Target, a bacterial aldo/keto reductase: ALGLGTWPMKDEEAERAVRAALETGYRLIDTATNYRNETGVGRGVASAGLPREEIVVTTKLPGRHHGYEETLASFEESRRRLDLAYVDLYLIHWPLPRVDKYVDSWRAMIKLRESGLVRSIGVSNFTPEHIERLERETGVLPSVNQIELHPLFPQDELRA

Starting design, an 88-residue minibinder: MVEFDLDALRSPSDVARRRSPALAAVPVSRDGDTFFVEVEPGGYRERYTIEASDFRPSADPDAREVELDGFRFGLTTANRLRVRPAGE

Folding the sequences together gives this model.
Amino acid sequence: ALGLGTWPMKDEEAERAVRAALETGYRLIDTATNYRNETGVGRGVASAGLPREEIVVTTKLPGRHHGYEETLASFEESRRRLDLAYVDLYLIHWPLPRVDKYVDSWRAMIKLRESGLVRSIGVSNFTPEHIERLERETGVLPSVNQIELHPLFPQDELRA
Amino acid sequence: MVEFDLDALRSPSDVARRRSPALAAVPVSRDGDTFFVEVEPGGYRERYTIEASDFRPSADPDAREVELDGFRFGLTTANRLRVRPAGE
């Protein structure tokens, strides 16, 4: 399926781009708390005229919100900005090993998936060693490890 | 630390890049009072959207600042954007 990345779009541009992409046949929409456009993305999704279950929405936990309770709170704020009952894929955006709280965030993500608020959980920019630690300490492997393409570097697009 | 002359960033299509050992390449673009910044210390990439209103008075009287995830961003009275690791 075709995926749309939304950085560096502001809310109004993100709304228009998401709506247009969905009308054109895109089904994967990628945002993050750090992009500060989740409200616009949510409006684009709501206005596209598609059943919600046909659209895959991804958002991401920022490094400053790592931790068990911090992740739960950050997710709720993302869900409210997106105006969605659930998110399809929620990612730890970066491992930040120096802070060393990503396993606590992962435990919160497992809780969110078990509750039905998130369909799948994953990570971004993790090394094999970081992923091995998640499995060792929690028993749960991420569904994905997303490597971001940067639109400020020429010729790149986000692909799912 | 790297700095960007905001008078040279007049539209979203203007992208400036600076390098330092601590930050690698730091691409920046601007749309009005919104700044789009990417940092990559130690091989980890972070993307930030920062509003001018996020910057607060700081110990430096010539800059307003905000700290995100161990990075310190500054908006100076000389219309420059600064980016550095928080410990510098």

The site is built mostly from target loops. It offers aromatic surfaces at Trp7, Tyr35, Trp94 and Phe153, positive charges at Lys10, Arg36 and Arg64, and negative ones at Glu13 and Glu148. All structures and binding changes here are computed, not measured in the lab.

Each step mutates the parent sequence, meaning the best design so far. Mutated residues belong to the binder, and the partners they touch belong to the target.

When you put P12R, E46L and G87D into the binder, predicted affinity rises. In a loop where Pro12 has no lasting contact, Arg12 forms a salt bridge with Glu13 and a hydrogen bond to the backbone of Pro8. On strand 5, Leu46 gives up glutamate's hydrogen bonds to Asn34 and Trp94 but stays against the tryptophan, whose ring may suit a nonpolar neighbor. Asp87 only grazes Arg98. The binder also shifts, and no single mutation can take the credit. All three carry forward.

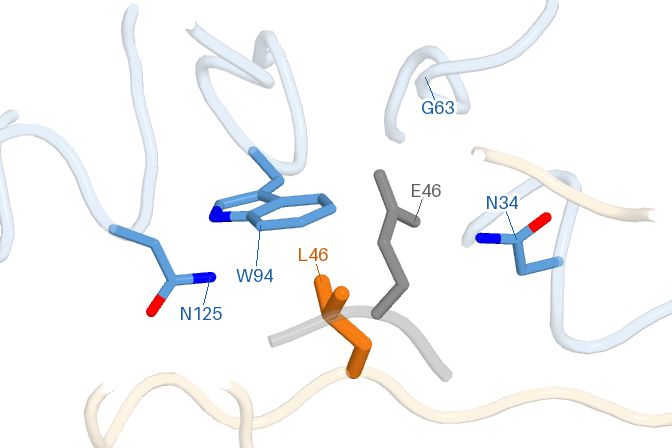
E46L is shown with target Asn34, Trp94 and Asn125, with the old side chain gray, the new one orange and target residues blue. Only one of the repeated predictions is pictured each time, with dashes for its possible hydrogen bonds; only those that persist from model to model count as bonds in the text.

The binder bearing A25Y, E40Q and I50Y is predicted to engage the target far less tightly than the parent sequence does. Of these strand residues, only Ile50 reaches the target in the parent, brushing Arg36. The variant cannot be placed reliably, and the old contacts don't explain why.

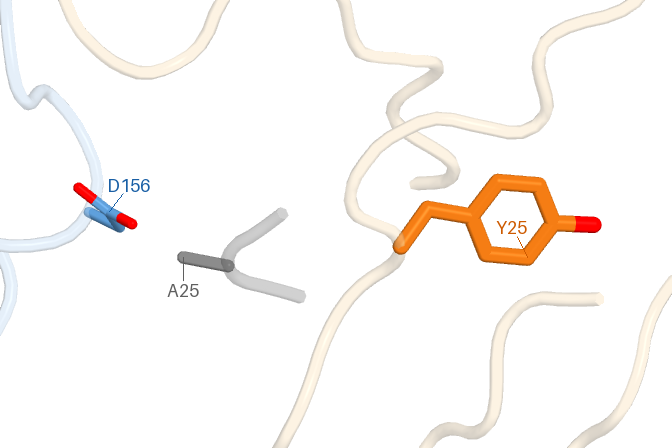
A25Y is overlaid on the parent's pose near target Asp156.

E40P, R47H and Y48W together are likely very detrimental to binding. In the parent, Arg47 rests on Trp7 and Tyr48 on Asn34, while the variant has no dependable binding mode. Reshaping those contacts could be responsible, as could placing proline, which lacks a backbone NH, in strand 4.

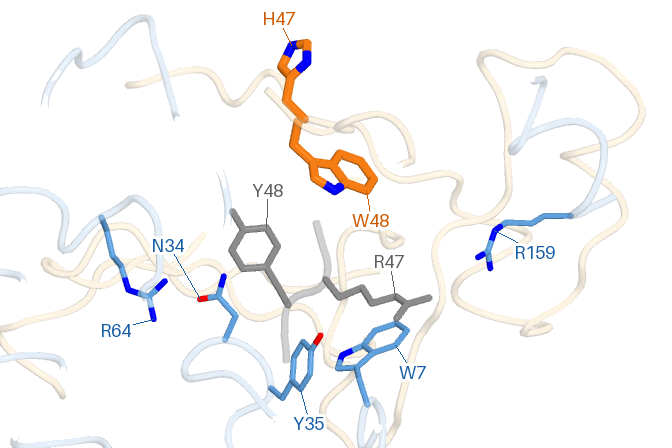
R47H and Y48W are overlaid on the parent's pose beside target Trp7, Asn34 and Tyr35.

With R12N and D31E, modelled affinity falls sharply. Asn12 keeps none of arginine's contacts with Pro8 and Glu13. On strand 3, Glu31 loses aspartate's salt bridge and backbone hydrogen bond to Lys10, despite having the same charge. The binder shifts, and its Thr34 and Asp69 stop resting against target Lys10 and Arg64, respectively.

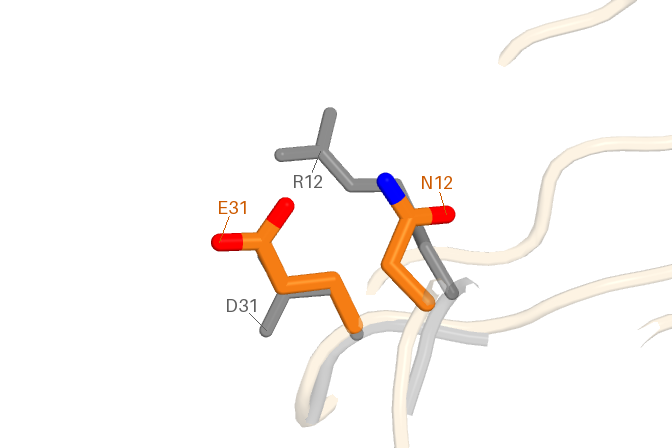
R12N and D31E are shown with the parent overlaid on the variant's pose.

The binder bearing R17G and D69N is expected to hold the target much more loosely than the parent does. Arg17 only skims the target, but the loop residue Asp69 lies against Gly63 and Arg64 and pairs with the latter's charge. Neutralizing it may be costly, and glycine may loosen strand 2, though the new pose is too uncertain to tell.

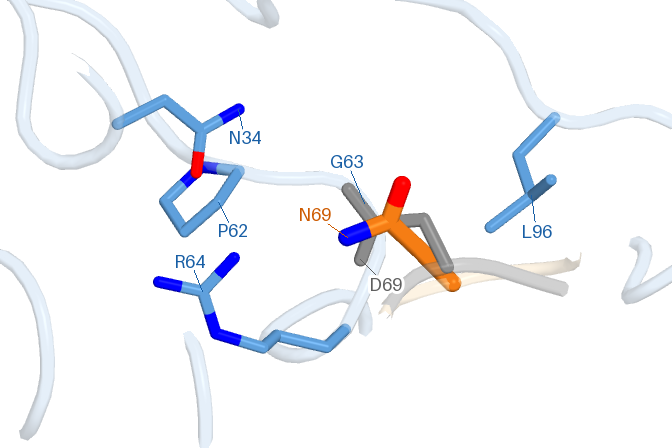
D69N is overlaid on the parent's pose near target Pro62, Gly63 and Arg64.

R17K, F36N and R47K are likely, as a set, to harm binding badly. On strand 4, the parent's Phe36 covers Trp7, Pro8 and Lys10, a job that small, polar asparagine probably cannot do. No trustworthy pose emerges, and the lysines' share of the loss is unknown.

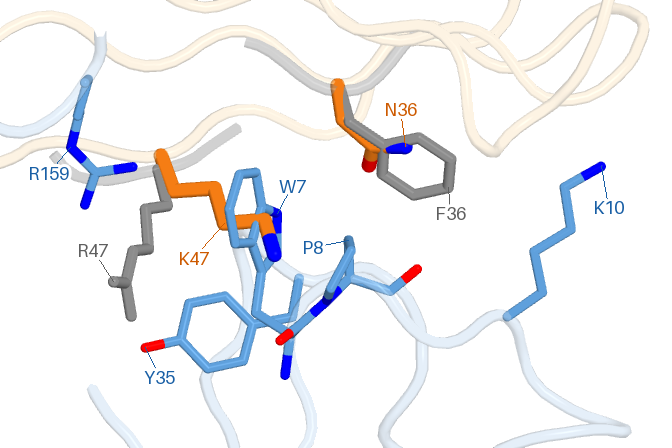
R47K and F36N are overlaid on the parent's pose with target Trp7, Pro8, Lys10 and Tyr35.

When you introduce P27A, Y44F and I50V, predicted affinity drops steeply. In the parent, Tyr44 touches Asn125, Ile50 brushes Arg36, and Pro27 has no regular partner. The tyrosine hydroxyl might matter, but the variant has no reliable placement to show it.

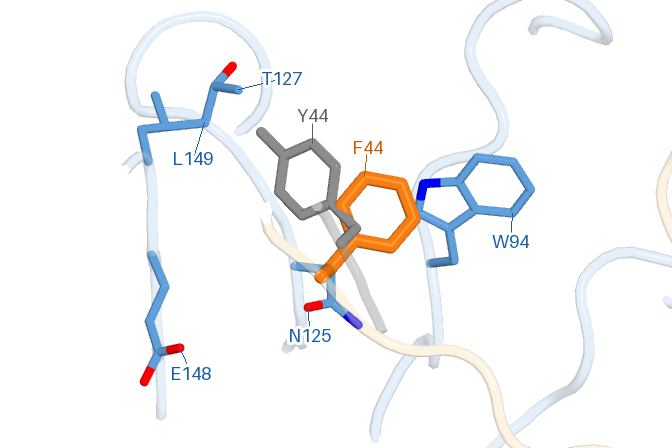
Y44F is overlaid on the parent's pose among target Trp94, Asn125 and Thr127.

The binder bearing P41Y and R47K is predicted to engage the target more tightly than the parent sequence does. Lys47 keeps arginine's contact with Trp7, adds Tyr35 and forms a salt bridge with Glu148. Its slim chain plausibly fits along the rings while delivering a charge to the acid. Tyr41 touches Trp94 more lightly than proline does, so the contacts point toward Lys47, although this step doesn't isolate it. Both mutations are kept.

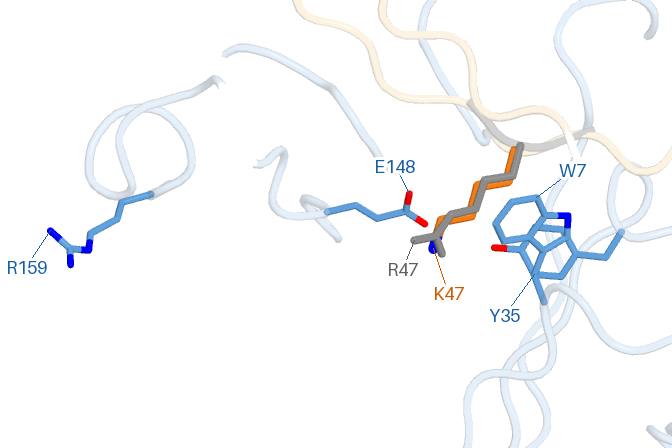
R47K is shown with target Trp7, Tyr35 and Glu148.

V39I and E40R are likely about neutral for binding. Neither strand 4 position makes lasting contact before or after, which may be why even a charge reversal is tolerated. The parent sequence stays as it is.

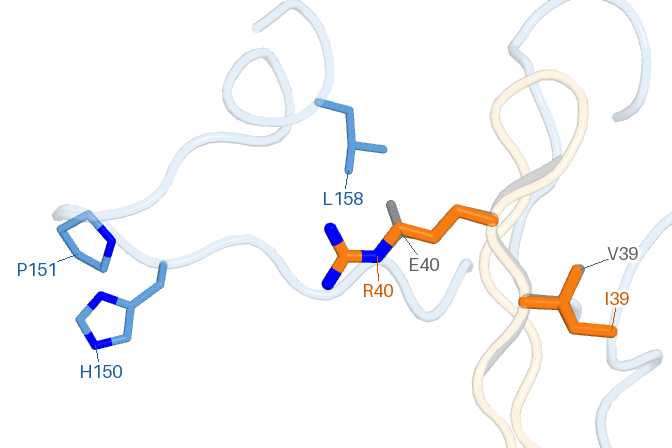
V39I and E40R are shown with target His150, Pro151 and Leu158.

Put in R12K, R45Y and I50S, and computed affinity falls a long way. The parent's Arg12 holds Pro8 and Glu13, Arg45 meets Asn125 and Glu148, and Ile50 grazes Arg36. With no credible pose for the variant, the loss can't be traced to any one of them.

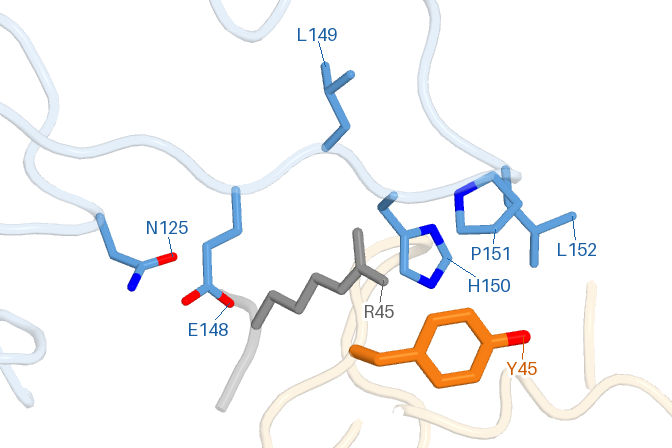
R45Y is overlaid on the parent's pose near target Asn125, Glu148 and His150.

The binder bearing L46E, K47R and Y48F is modelled as binding far less tightly than the parent. Glu46 still meets Trp94, and Phe48 still meets Asn34. Arg47 stays on Trp7 and Tyr35 but loses the Glu148 salt bridge. Two of these mutations restore starting residues, so the result fits a preference for Leu46, Lys47 or both.

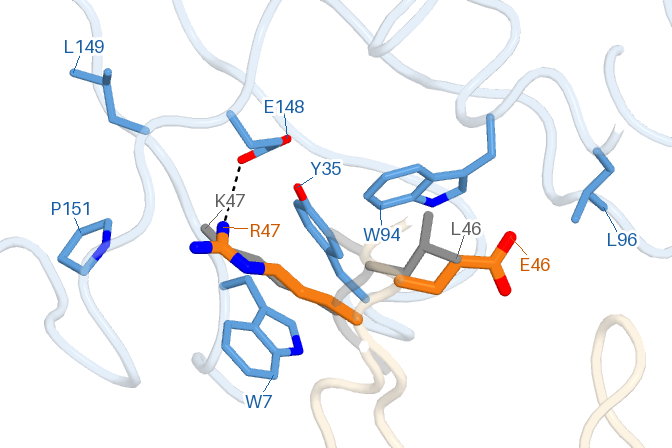
K47R and L46E are shown with target Trp7, Tyr35, Trp94 and Glu148.

P27R, G42R and A78D together are likely beneficial for binding. On strand 3, Arg27 gains a contact with Phe153, and arginine's flat, charged tip generally suits aromatic rings. The loop residues Arg42 and Asp78 find no steady partner, though indirect effects are possible. Elsewhere, binder Asp69 gains a hydrogen bond to target Trp94. All three mutations join the parent sequence.

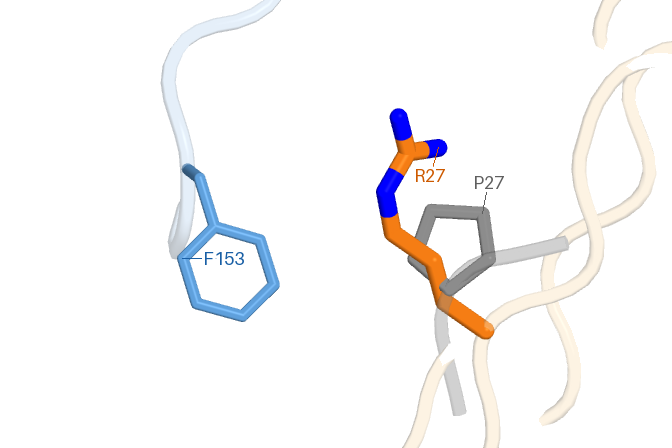
P27R is shown with target Phe153.

When you add F36Y and F71S, predicted affinity plunges. Tyr36 keeps Trp7 and Pro8 but loses Lys10, and on strand 7, Ser71 gives up phenylalanine's contact with Trp94. Both mutations add polarity where a plain ring sits against the target, and either could be the problem.

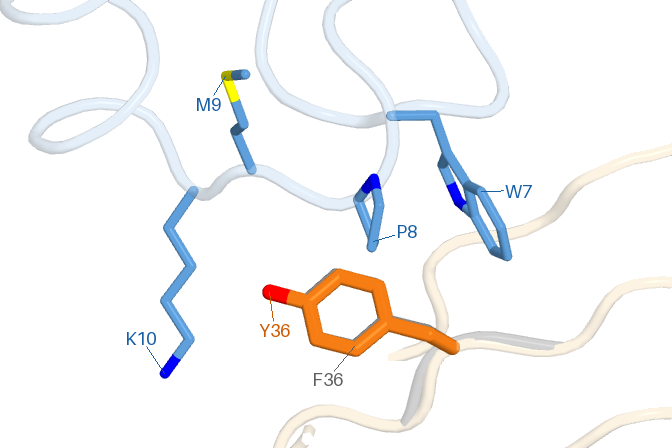
F36Y is shown with target Trp7, Pro8, Met9 and Lys10.

The binder bearing R45N, Y48T and G70E is expected to engage the target less tightly than the parent does. The backbone hydrogen bonds at 45 and 48 survive, and Glu70 gains packing against Trp94 and Leu96 and a salt bridge with Arg98. But Thr48 loses Asn34, and as the binder shifts, its Tyr41 leaves Trp94 and its Tyr44 leaves Pro95 and Pro97. The new contacts apparently don't repay the lost aromatic packing.

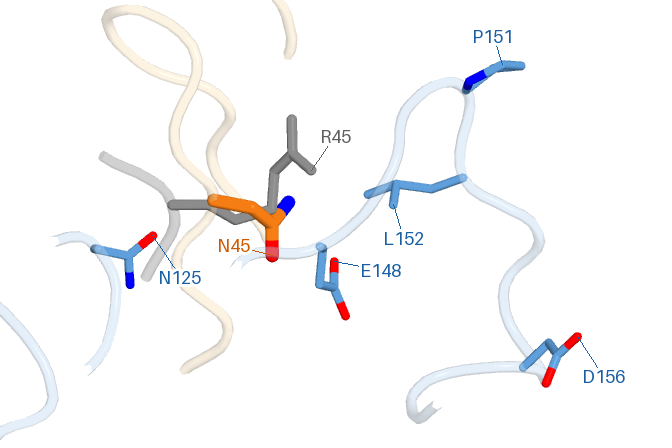
R45N is shown with target Asn125, Glu148 and Pro151.

R27W, R45L and L46I are likely detrimental relative to the parent sequence. Trp27 keeps Phe153, both it and Leu45 reach His150, and Ile46 remains on Trp94. The cost may lie elsewhere: binder Tyr41 loses Trp94, Tyr44 loses Asn125, and Asp69 loses its hydrogen bond to the Gly63 backbone.

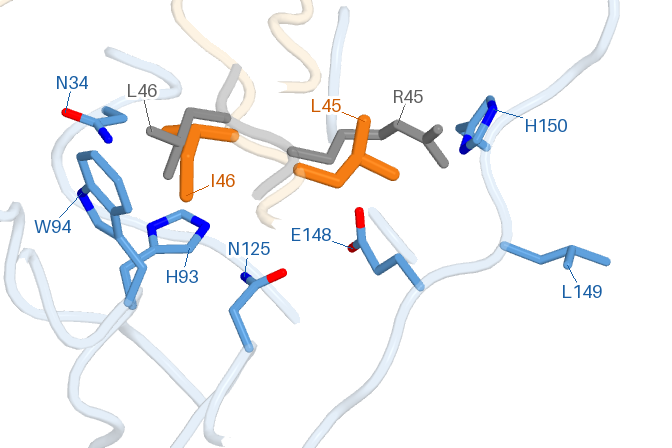
R45L and L46I are shown with target Trp94, Asn125, Glu148 and His150.

With R45Q, K47H and Y48F, modelled affinity falls heavily. Phe48 preserves tyrosine's contacts, but Gln45 loses the backbone hydrogen bond to Asn125, and His47 retains only Trp7. Histidine, shorter than lysine and mostly uncharged, seems a poor partner for Glu148.

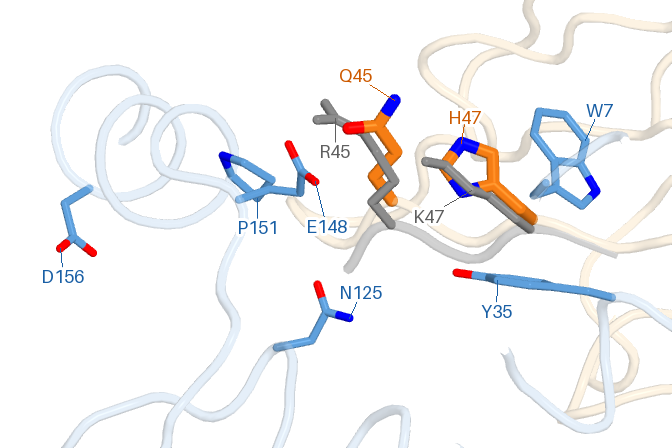
K47H and R45Q are shown with target Trp7, Tyr35, Asn125 and Glu148.

The binder bearing K47L and L68F is predicted to bind far more weakly than the parent. Leucine cannot replace the salt bridge from Lys47 to Glu148, and on strand 6 a bulkier ring might crowd Arg64, where Leu68 rests. Both are guesses, since the variant's position on the target is unresolved.

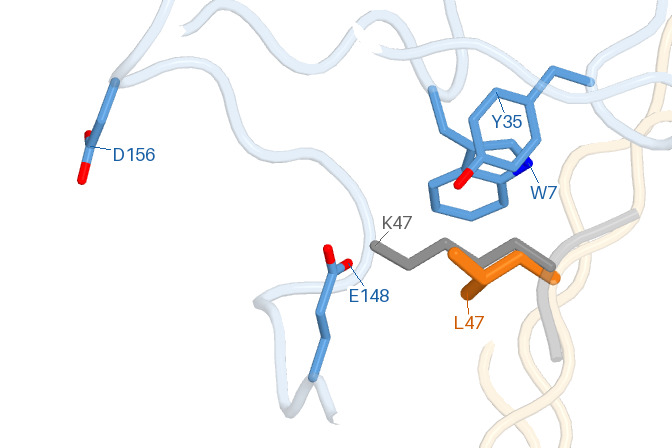
K47L is overlaid on the parent's pose beside target Trp7, Tyr35 and Glu148.

L46N and E51M are likely very damaging to binding. Asn46 still touches Trp94, and Met51 skims Arg36 just as glutamate does. Yet binder Tyr41, Tyr44 and Asp69 lose their packing against Trp94, Pro97 and Arg64, respectively. Tyr41 also slips in the Ile46 variant, hinting that leucine's shape helps seat its neighbors.

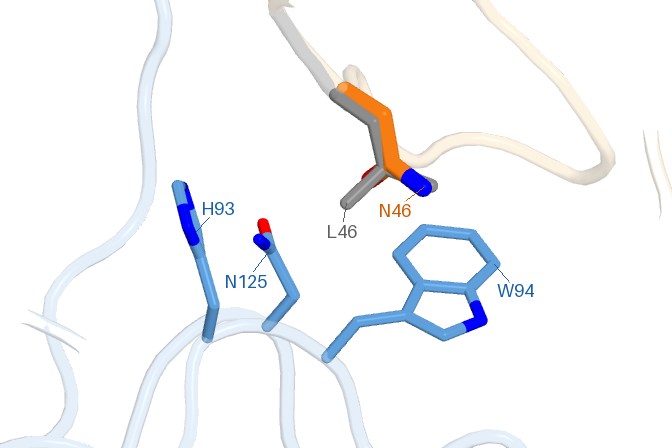
L46N is shown with target His93, Trp94 and Asn125.

The best design carries P12R, P27R, P41Y, G42R, E46L, R47K, A78D and G87D. It is predicted to bind far better than the starting design, with a confidently modelled interface.

Its sequence: MVEFDLDALRSRSDVARRRSPALAAVRVSRDGDTFFVEVEYRGYRLKYTIEASDFRPSADPDAREVELDGFRFGLTTDNRLRVRPADE

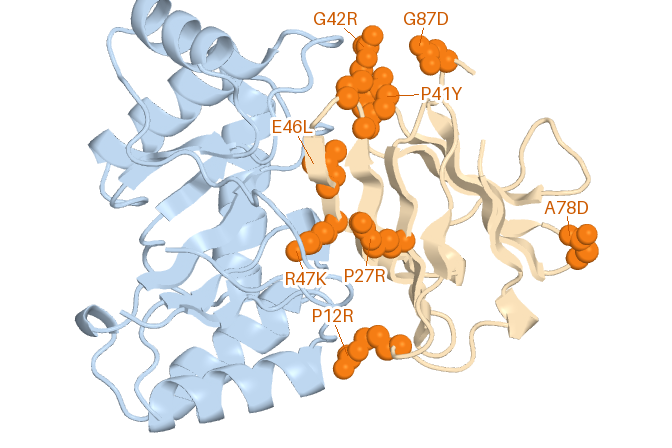
The final complex shows the target in pale blue and the binder in pale orange, with side chains that differ from the start as orange spheres.

The predictions favor an interface centered on binder strand 5. Its backbone hydrogen-bonds to target Asn125, Trp7 and Asn34 through Arg45, Tyr48 and Thr49. Position 47 appears best served by lysine, lying against target Trp7 and Tyr35 while reaching Glu148. Around target Trp94, the favored side chains are nonpolar or aromatic: Tyr41, Tyr44, Leu46 and Phe71. Binder Phe36 similarly covers target Trp7 and Pro8.

Around that core, the predictions favor matched charges: binder Arg12 for target Glu13, and binder Asp31, Asp54 and Asp69 for target Lys10, Arg36 and Arg64. Binder Arg27 adds a contact with target Phe153. They disfavor designs that break these charge pairs, swap packing residues for small polar ones, or gain new contacts while unseating those around Trp94. Because every step combines mutations, each single-position preference remains an inference.